# Mutating a minibinder against 8-oxo-dGTP diphosphatase

The target is 8-oxo-dGTP diphosphatase from Oscillospiraceae.

Target sequence: MCSVSAAILYQHQKLLIGQRKAGDSCPLLWEFPGGKQESNETAERCVVRECREELGIVVKPLSVCYRTVYAYPDRTVRLIFFFVKKVCGKEQTYVHNKLLWVPPDKLKQYSFCPANHELIYKLSHTSLDIFEKIFGD

Starting binder, the first parent sequence: SREVREAADSEATRAVLREMLDDVRAGRSKLDTPNAREQFRHARDVLKYAGDASPRELDEVARQLRAAQ

Predicted complex (target, then binder):
């Protein structure tokens, strides 16, 4: 079983999503940026490191948004989605085909990997007041 | 600044910033873009605020930032 940390960034009433490249697994599908936890790495350090590596930004983890376990044919993946606050930098497309800031209620207009479908439902039905409280100050 | 204080309050963020600073000092990473230089300055400021960087280390970082122009 491997562990993956992914980042939910919120700014100006929008969430950041990235489109996977054509040569990747789930090609051209959308995702929240993240990656595999390394040996002796906490889930929190993983999401911070992945944001730096994939987006070129520094973030602070705030809280866990969502956890799930997804069974692929060849492995089981533990997925942890963190709400994270950007503390430095401007996001770059180091590994994604595109990056978009999307209002939560518009997330359903984009195709995501099946492992994320419950999360997309949750986020798209979460009021902006709740996001503002989580990311406030 | 608030950003520096918020980053310093996160153990995970301090650890990743320490790694980034160490990678640049060792030559494993470059300061060849404005974003890279901004993040390196941020790392310096956070580690200085947290008391995790020596005066000698801060002097070396300052030299590397000047040289990156």
């Amino acid at each position: 079983m491997c562990s993956v940390s992914a980042a939910i960034l919120y700014q100006h009433q929008k969430l950041l999503i990235g489109q996977r490249k054509a040569g990747d697994s789930c090609p051209l599908l959308w995702e929240f940026p993240g990656g595999k936890q390394e040996s002796n790495e906490t889930a929190e350090r993983c999401v911070v490191r992945e944001c730096r590596e994939e987006l070129g930004i520094v973030v602070k983890p705030l809280s866990v948004c969502y956890r799930t376990v997804y069974a692929y044919p060849d492995r089981t993946v533990r997925l942890i989605f963190f709400f994270v606050k950007k503390v430095c930098g401007k996001e770059q497309t180091y590994v994604h085909n595109k990056l978009l800031w999307v209002p939560p209620d518009k997330l359903k207009q984009y195709s995501f990997c099946p492992a994320n479908h419950e999360l997309i439902y949750k986020l798209s039905h979460t009021s902006l007041d709740i996001f503002e409280k989580i990311f406030g100050d | 600044s608030r950003e520096v204080r918020e980053a310093a309050d996160s153990e995970a963020t301090r650890a990743v910033l320490r790694e980034m600073l160490d990678d640049v000092r060792a030559g494993r990473s470059k300061l060849d873009t404005p974003n890279a230089r901004e993040q390196f300055r941020h790392a310096r400021d956070v580690l200085k605020y947290a008391g995790d960087a020596s005066p000698r280390e801060l002097d070396e970082v300052a030299r590397q930032l000047r040289a990156a122009q």

All structures and binding outcomes here are computational estimates, and none has been measured.

## Variant 1

Problem: How does the binder fare with L17->F + T33->S + H42->F, in helix 2, a loop and helix 3 respectively?

Solution: Predicted affinity decreases, so the parent sequence stays. F17 keeps target V58 and reaches C88, F42 keeps target V87 and C88 but loses V58, and position 33 remains uninvolved. New contacts appear elsewhere, but others vanish, including the hydrogen bond from binder N35 to target G56. Two phenyl rings may crowd one patch, though no mutation is isolated.

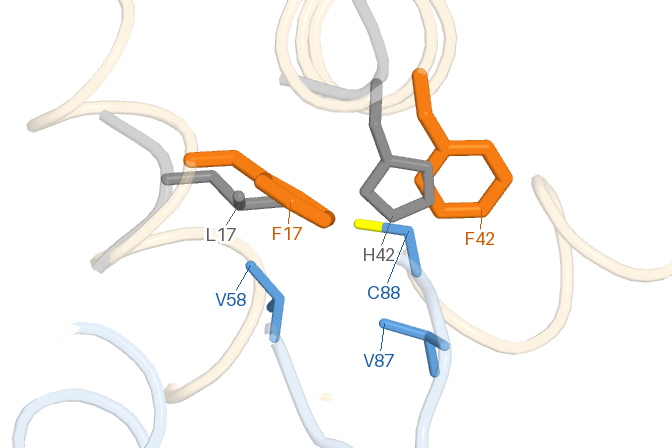
H42->F and L17->F, with old side chains in gray, new ones in orange, and target V58, V87 and C88 in blue. The close-ups each come from a single predicted structure, whose polar contacts are dashed; a bond that most other predictions lack is treated as absent in the text.

## Variant 2

Problem: What follows from A15->E + V16->Q + N35->S, across helices 2 and 3?

Solution: Predicted affinity decreases sharply, and the binder cannot be placed reliably. In the parent sequence, A15 rests on target R45, V16 lies against target V48 and R49, and N35 hydrogen-bonds to the target backbone at G56 and K90. Longer polar side chains could spoil the packing, and serine may be too short for those bonds.

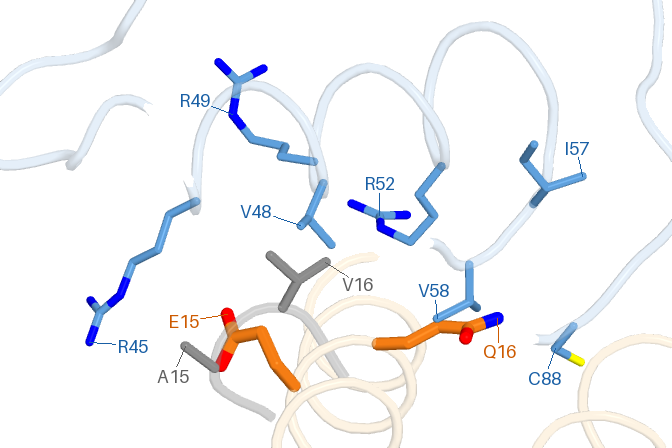
V16->Q and A15->E, overlaid on the parent pose near target R45, V48 and R49.

## Variant 3

Problem: E11->D + V16->M preserves an acid and a nonpolar residue in helix 2. What is the effect?

Solution: The pair is computed to be strongly unfavorable, with no dependable binding mode. Aspartate shortens the side chain that formed a salt bridge with target R45, while methionine lengthens the one against target V48 and R49. Either could disturb the fit.

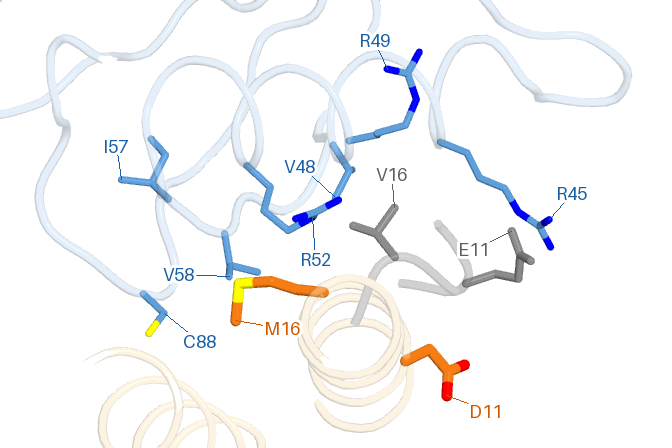
V16->M and E11->D, superimposed on the parent pose beside target R45, V48 and R49.

## Variant 4

Problem: What does V16->M do alone?

Solution: It comes out far behind in the prediction, again without a clear placement. Methionine is therefore enough to cause a large loss, and the effect of E11->D remains unknown. The surface at target V48 and R49 seems to suit compact valine better than a long, flexible chain.

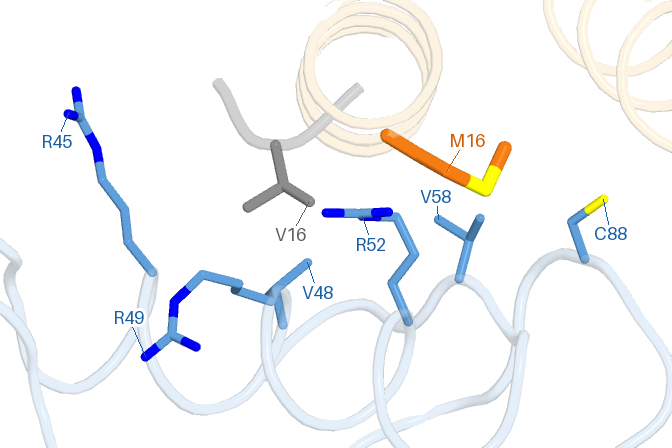
V16->M, overlaid on the parent pose by target V48 and R49.

## Variant 5

Problem: How does V16->K + L17->I, at adjacent helix 2 positions, compare with the parent sequence?

Solution: It is predicted to diminish binding greatly, leaving the complex uncertain. Lysine would bring positive charge near target R45, R49 and R52, a plausible source of repulsion. Isoleucine reshapes the side chain that lay against target V58 and may also contribute.

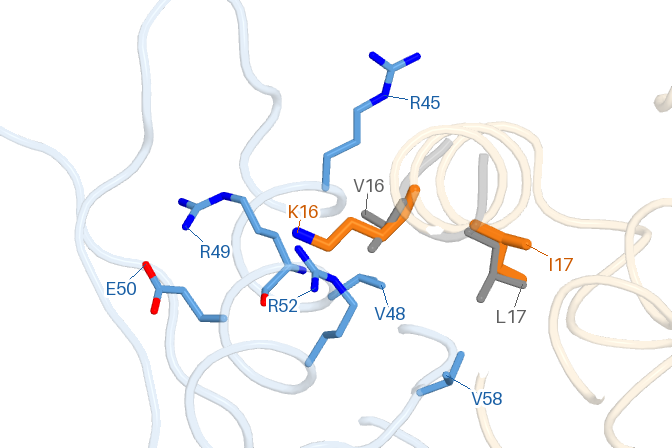
V16->K and L17->I, placed on the parent pose with target R45, R49, R52 and V58.

## Variant 6

Problem: What happens with A7->Q in helix 1?

Solution: Predicted affinity decreases steeply, and no reliable arrangement emerges. Binder A7 only grazes target V87, so its contacts do not explain a loss this large.

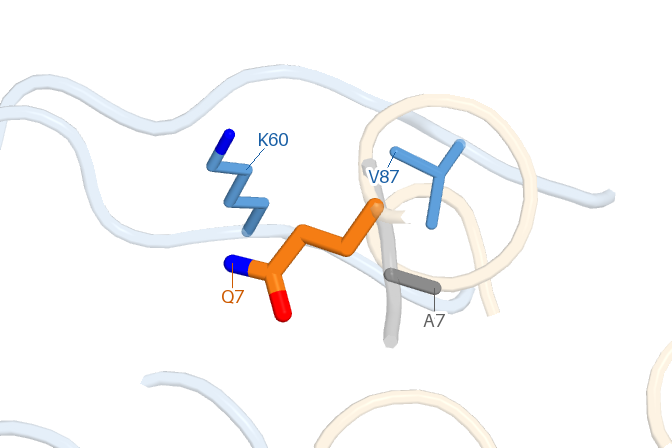
A7->Q, overlaid on the parent pose near target K60 and V87.

## Variant 7

Problem: S10->W puts an aromatic residue in the loop between helices 1 and 2. How does it fare?

Solution: It is computed to be highly unfavorable, and the binder's position becomes doubtful. The original serine brushes target K60 and P61. There may be too little room for tryptophan, or the turn may depend on serine.

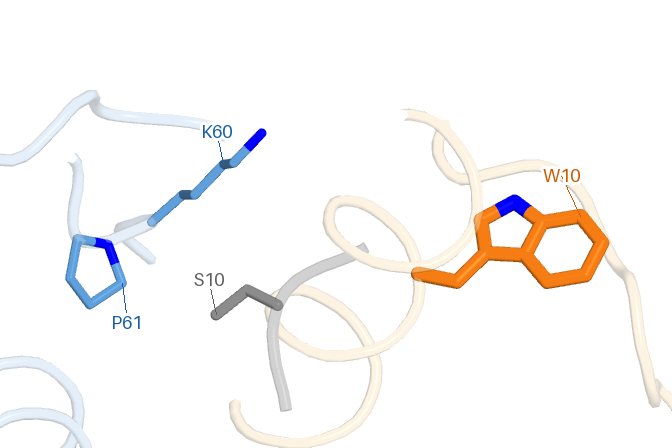
S10->W, superimposed on the parent pose beside target K60 and P61.

## Variant 8

Problem: What is the effect of D9->L, at the end of helix 1?

Solution: This variant comes out far behind in the prediction. D9 makes glancing contact with target K60, whereas leucine finds no lasting partner. Binder N35 gains a hydrogen bond to target Y94, which does not rescue the variant. Losing a negative charge near the lysine may be the cost.

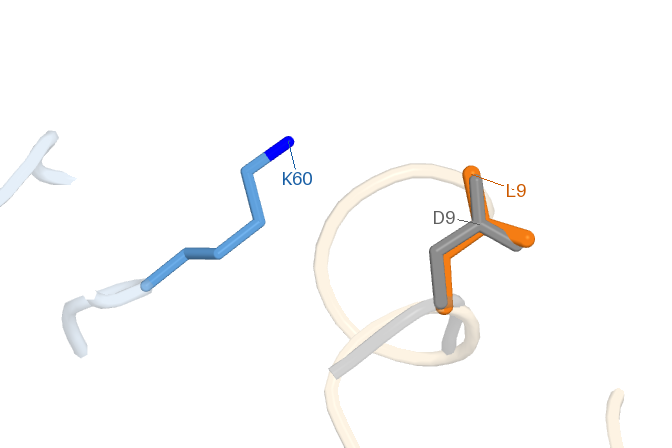
D9->L beside target K60.

## Variant 9

Problem: A7->V + M20->F enlarges nonpolar residues in helices 1 and 2. What results?

Solution: Predicted affinity decreases greatly. V7 now sits against target V87, which alanine only skimmed, and F20 lies on target R52 as methionine did. These contacts do not account for the loss, and neither mutation can be singled out.

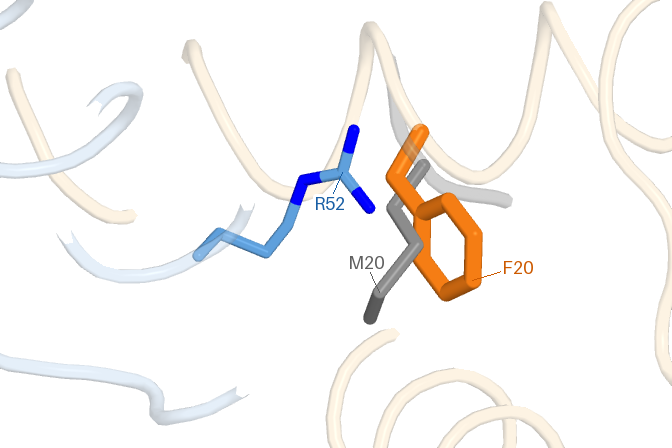
M20->F next to target R52.

## Variant 10

Problem: How does the binder respond to A12->N, early in helix 2?

Solution: The mutation is predicted to diminish binding severely, and no trustworthy complex results. A12 nestles against E44 and R45 on a target helix. Its methyl group probably allows a close approach that the larger, polar asparagine obstructs.

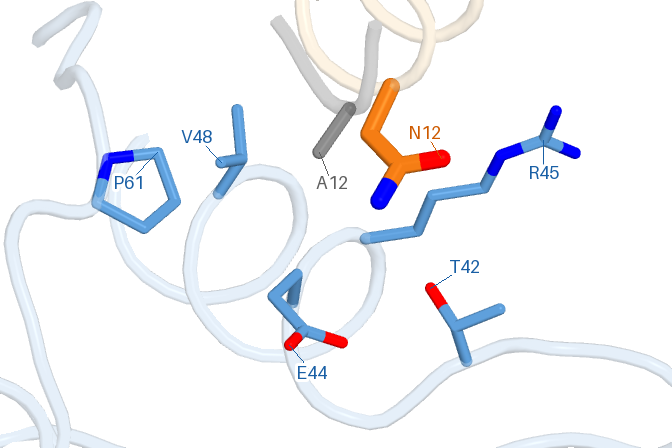
A12->N, overlaid on the parent pose near target E44, R45 and V48.

## Variant 11

Problem: What does Q39->L do in helix 3?

Solution: Predicted affinity increases greatly, and this variant becomes the parent sequence. Glutamine hydrogen-bonds to the backbone of target G56 and leans on V58. Leucine gives up that bond but fits against target G56, V58 and C88. This largely nonpolar patch may prefer a shorter side chain, a more hydrophobic one, or both.

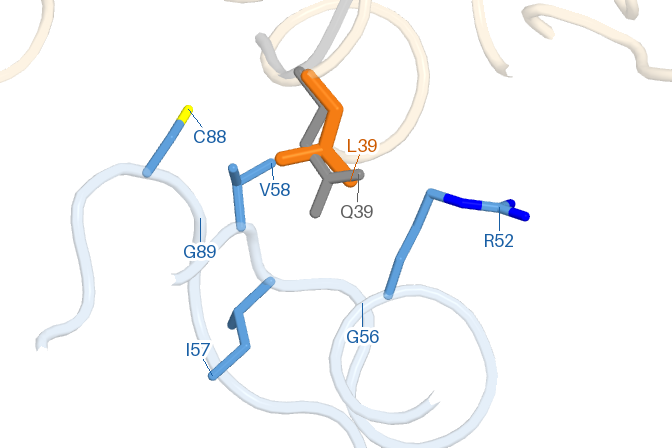
Q39->L among target G56, V58 and C88.

## Variant 12

Problem: With L39 in place, what comes of E38->Q + H42->F in the same helix?

Solution: The pair is computed to be favorable, and both mutations join the parent sequence. The partners are unchanged: position 38 touches target C88, and position 42 covers target V58, V87 and C88. Phenylalanine plausibly matches this hydrophobic surface better than histidine, though removing the charge at 38 could also help. Here, with L17 retained, F42 keeps the V58 contact it loses in variant 1.

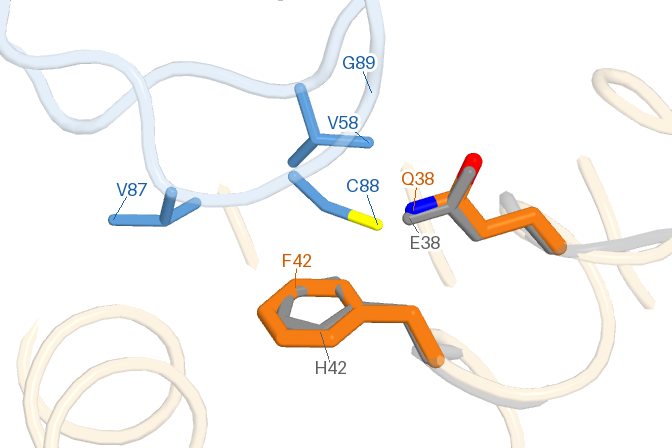
H42->F and E38->Q with target V58, V87 and C88.

## Variant 13

Problem: How does E11->P + T13->V + V16->I, all in helix 2, perform?

Solution: It comes out behind in the prediction and is set aside. Proline loses the salt bridge to target R45. V13 touches target V48 and K60 but lacks threonine's hydrogen bond to the V59 backbone. I16 adds target R45 to V48 and R49, while binder E6 stops packing against target K85. The lost polar interactions may outweigh the added packing.

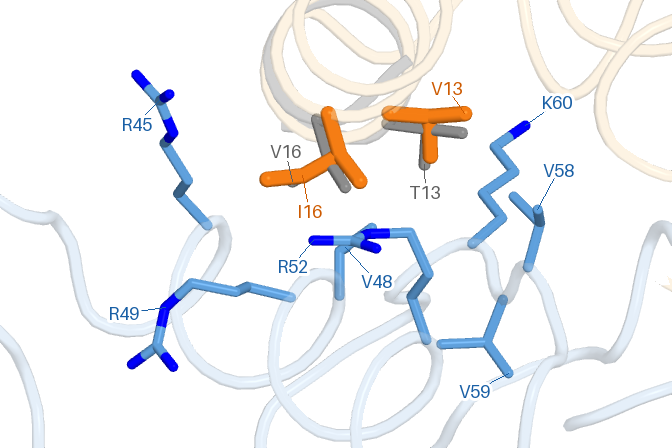
V16->I and T13->V near target R45, V48, R49, V59 and K60.

## Variant 14

Problem: What is the outcome of F42->K in helix 3?

Solution: Predicted affinity decreases sharply, with no convincing docked arrangement. Phenylalanine covers target V58, V87 and C88, which offer nothing to balance a buried charge. Since histidine and phenylalanine both occupy this site, it appears to want a ring with little or no charge.

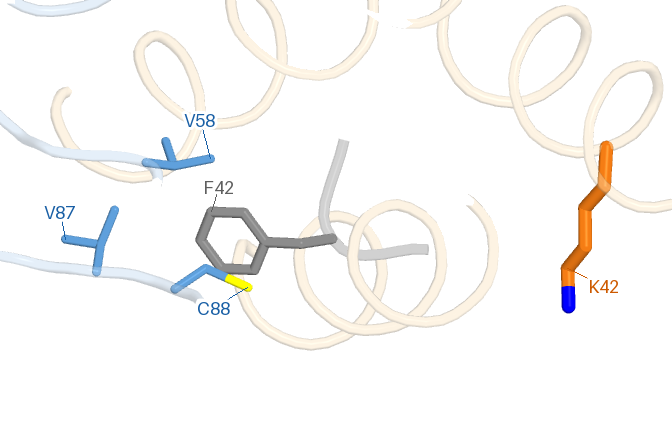
F42->K, overlaid on the parent pose at target V58, V87 and C88.

## Variant 15

Problem: S29->E adds an acid to the loop between helices 2 and 3. What follows?

Solution: Predicted affinity is about the same, so serine stays. Glutamate forms a salt bridge with target R52, where serine has no persistent contact. The costs of ordering a loop side chain and shedding water may cancel the attraction.

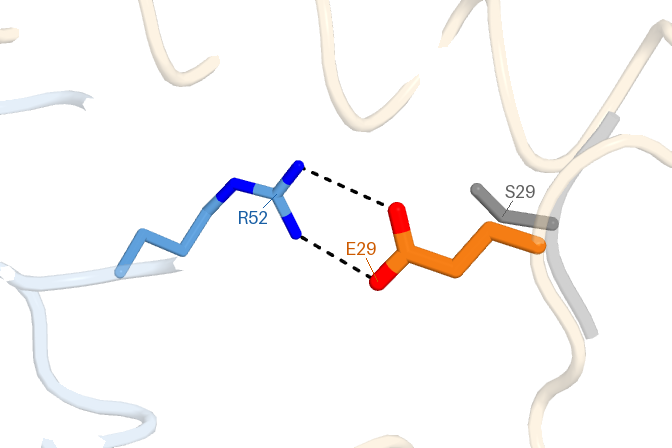
S29->E with target R52.

## Variant 16

Problem: How does Y49->L, farther along helix 3, compare?

Solution: It comes out roughly level in the prediction and is not kept. Neither tyrosine nor leucine engages the target steadily, which fits the neutral result.

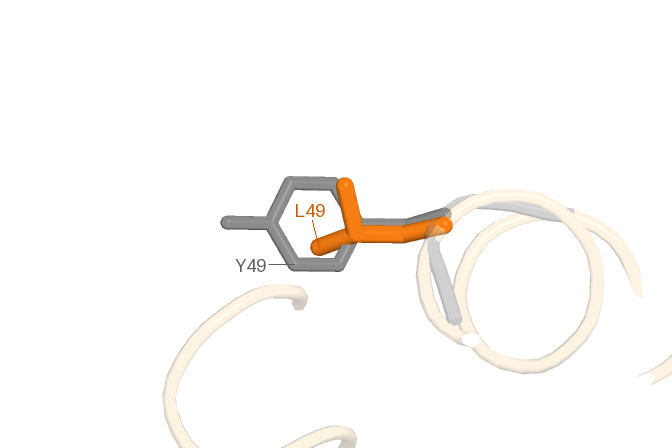
Y49->L, with no target residue close enough to draw.

## Variant 17

Problem: What happens when D22->N removes a charge from helix 2?

Solution: Computed binding is essentially unchanged, and the parent sequence keeps D22. The acid and its similarly sized amide both lack a regular partner on the target, so this charge seems to matter little.

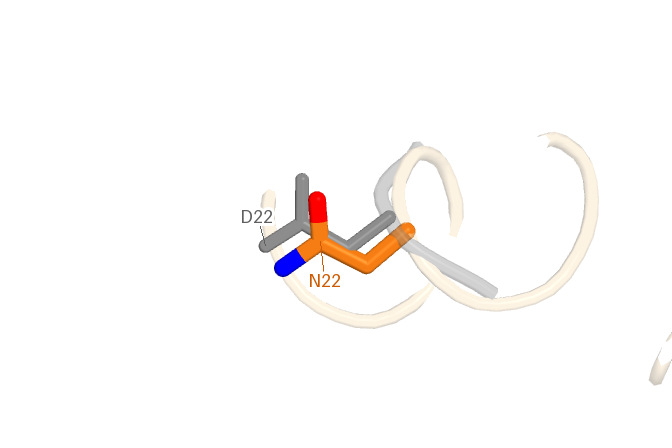
D22->N, with no target residue within drawing range.

## Variant 18

Problem: What results from V24->L + L39->N + R41->Q, across helices 2 and 3?

Solution: The combination is predicted to boost binding, and all three mutations are carried forward. L39, which touches target G56 and C88 in the parent sequence, gives way to an asparagine that hydrogen-bonds to the G56 backbone. Positions 24 and 41 have no stable target contact before or after, and a salt bridge between binder R2 and target D137 disappears.

Asparagine may supply glutamine's hydrogen bond at a length closer to leucine's. Indirect effects from the other two mutations could also explain the gain.

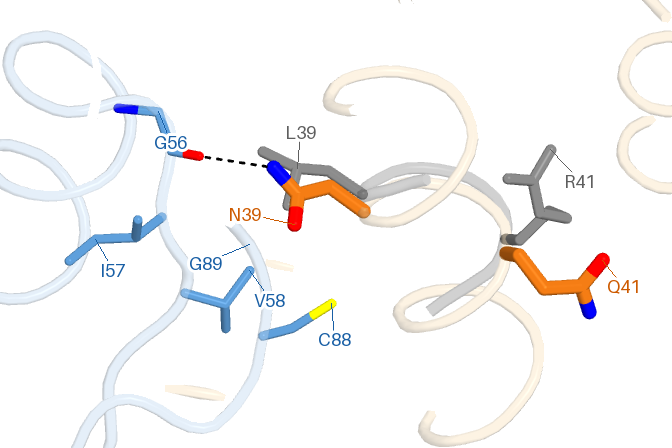
L39->N and R41->Q with target G56, V58 and C88.

## What the target wants

The best design overall is variant 18, which comes out far ahead of the start in the prediction and has a confidently modelled interface. Its net mutations are V24->L + E38->Q + Q39->N + R41->Q + H42->F.

Final sequence: SREVREAADSEATRAVLREMLDDLRAGRSKLDTPNARQNFQFARDVLKYAGDASPRELDEVARQLRAAQ

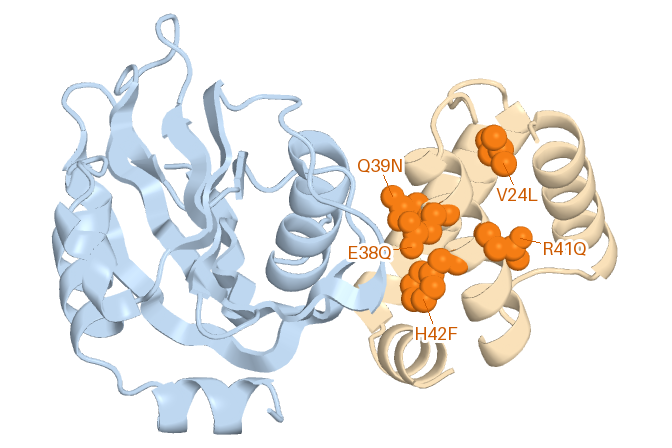
The final complex, with the target in pale blue, the binder in pale orange and side chains that differ from the start as orange spheres.

The predictions favor keeping the contact face of helix 2 as it starts. Small A12 and A15 and compact V16 fit the target helix bearing E44, R45, V48 and R49, while L17 and M20 meet target V58 and R52. E11 pairs with target R45, and T13 bonds to the target backbone at V59. Only positions 12 and 16 are tested singly here, so support for the rest is less direct.

On helix 3, the predictions favor a ring at position 42 over target V58, V87 and C88, with phenylalanine doing well alongside Q38. Short amides at 35 and 39 reach the target backbone at G56, with N35 also reaching K90. At 39, leucine alone is far ahead of glutamine, and asparagine is ahead again when accompanied by L24 and Q41.

Around helix 1, the predictions favor small residues at 7 and 10 and retaining the acids E6 and D9, which pair with target K85 and K60 in the final model. They disfavor added bulk at 7, 10 and 12, leucine at 9, long side chains at 16 and lysine at 42. An extra contact, even a salt bridge, does not by itself ensure higher predicted affinity.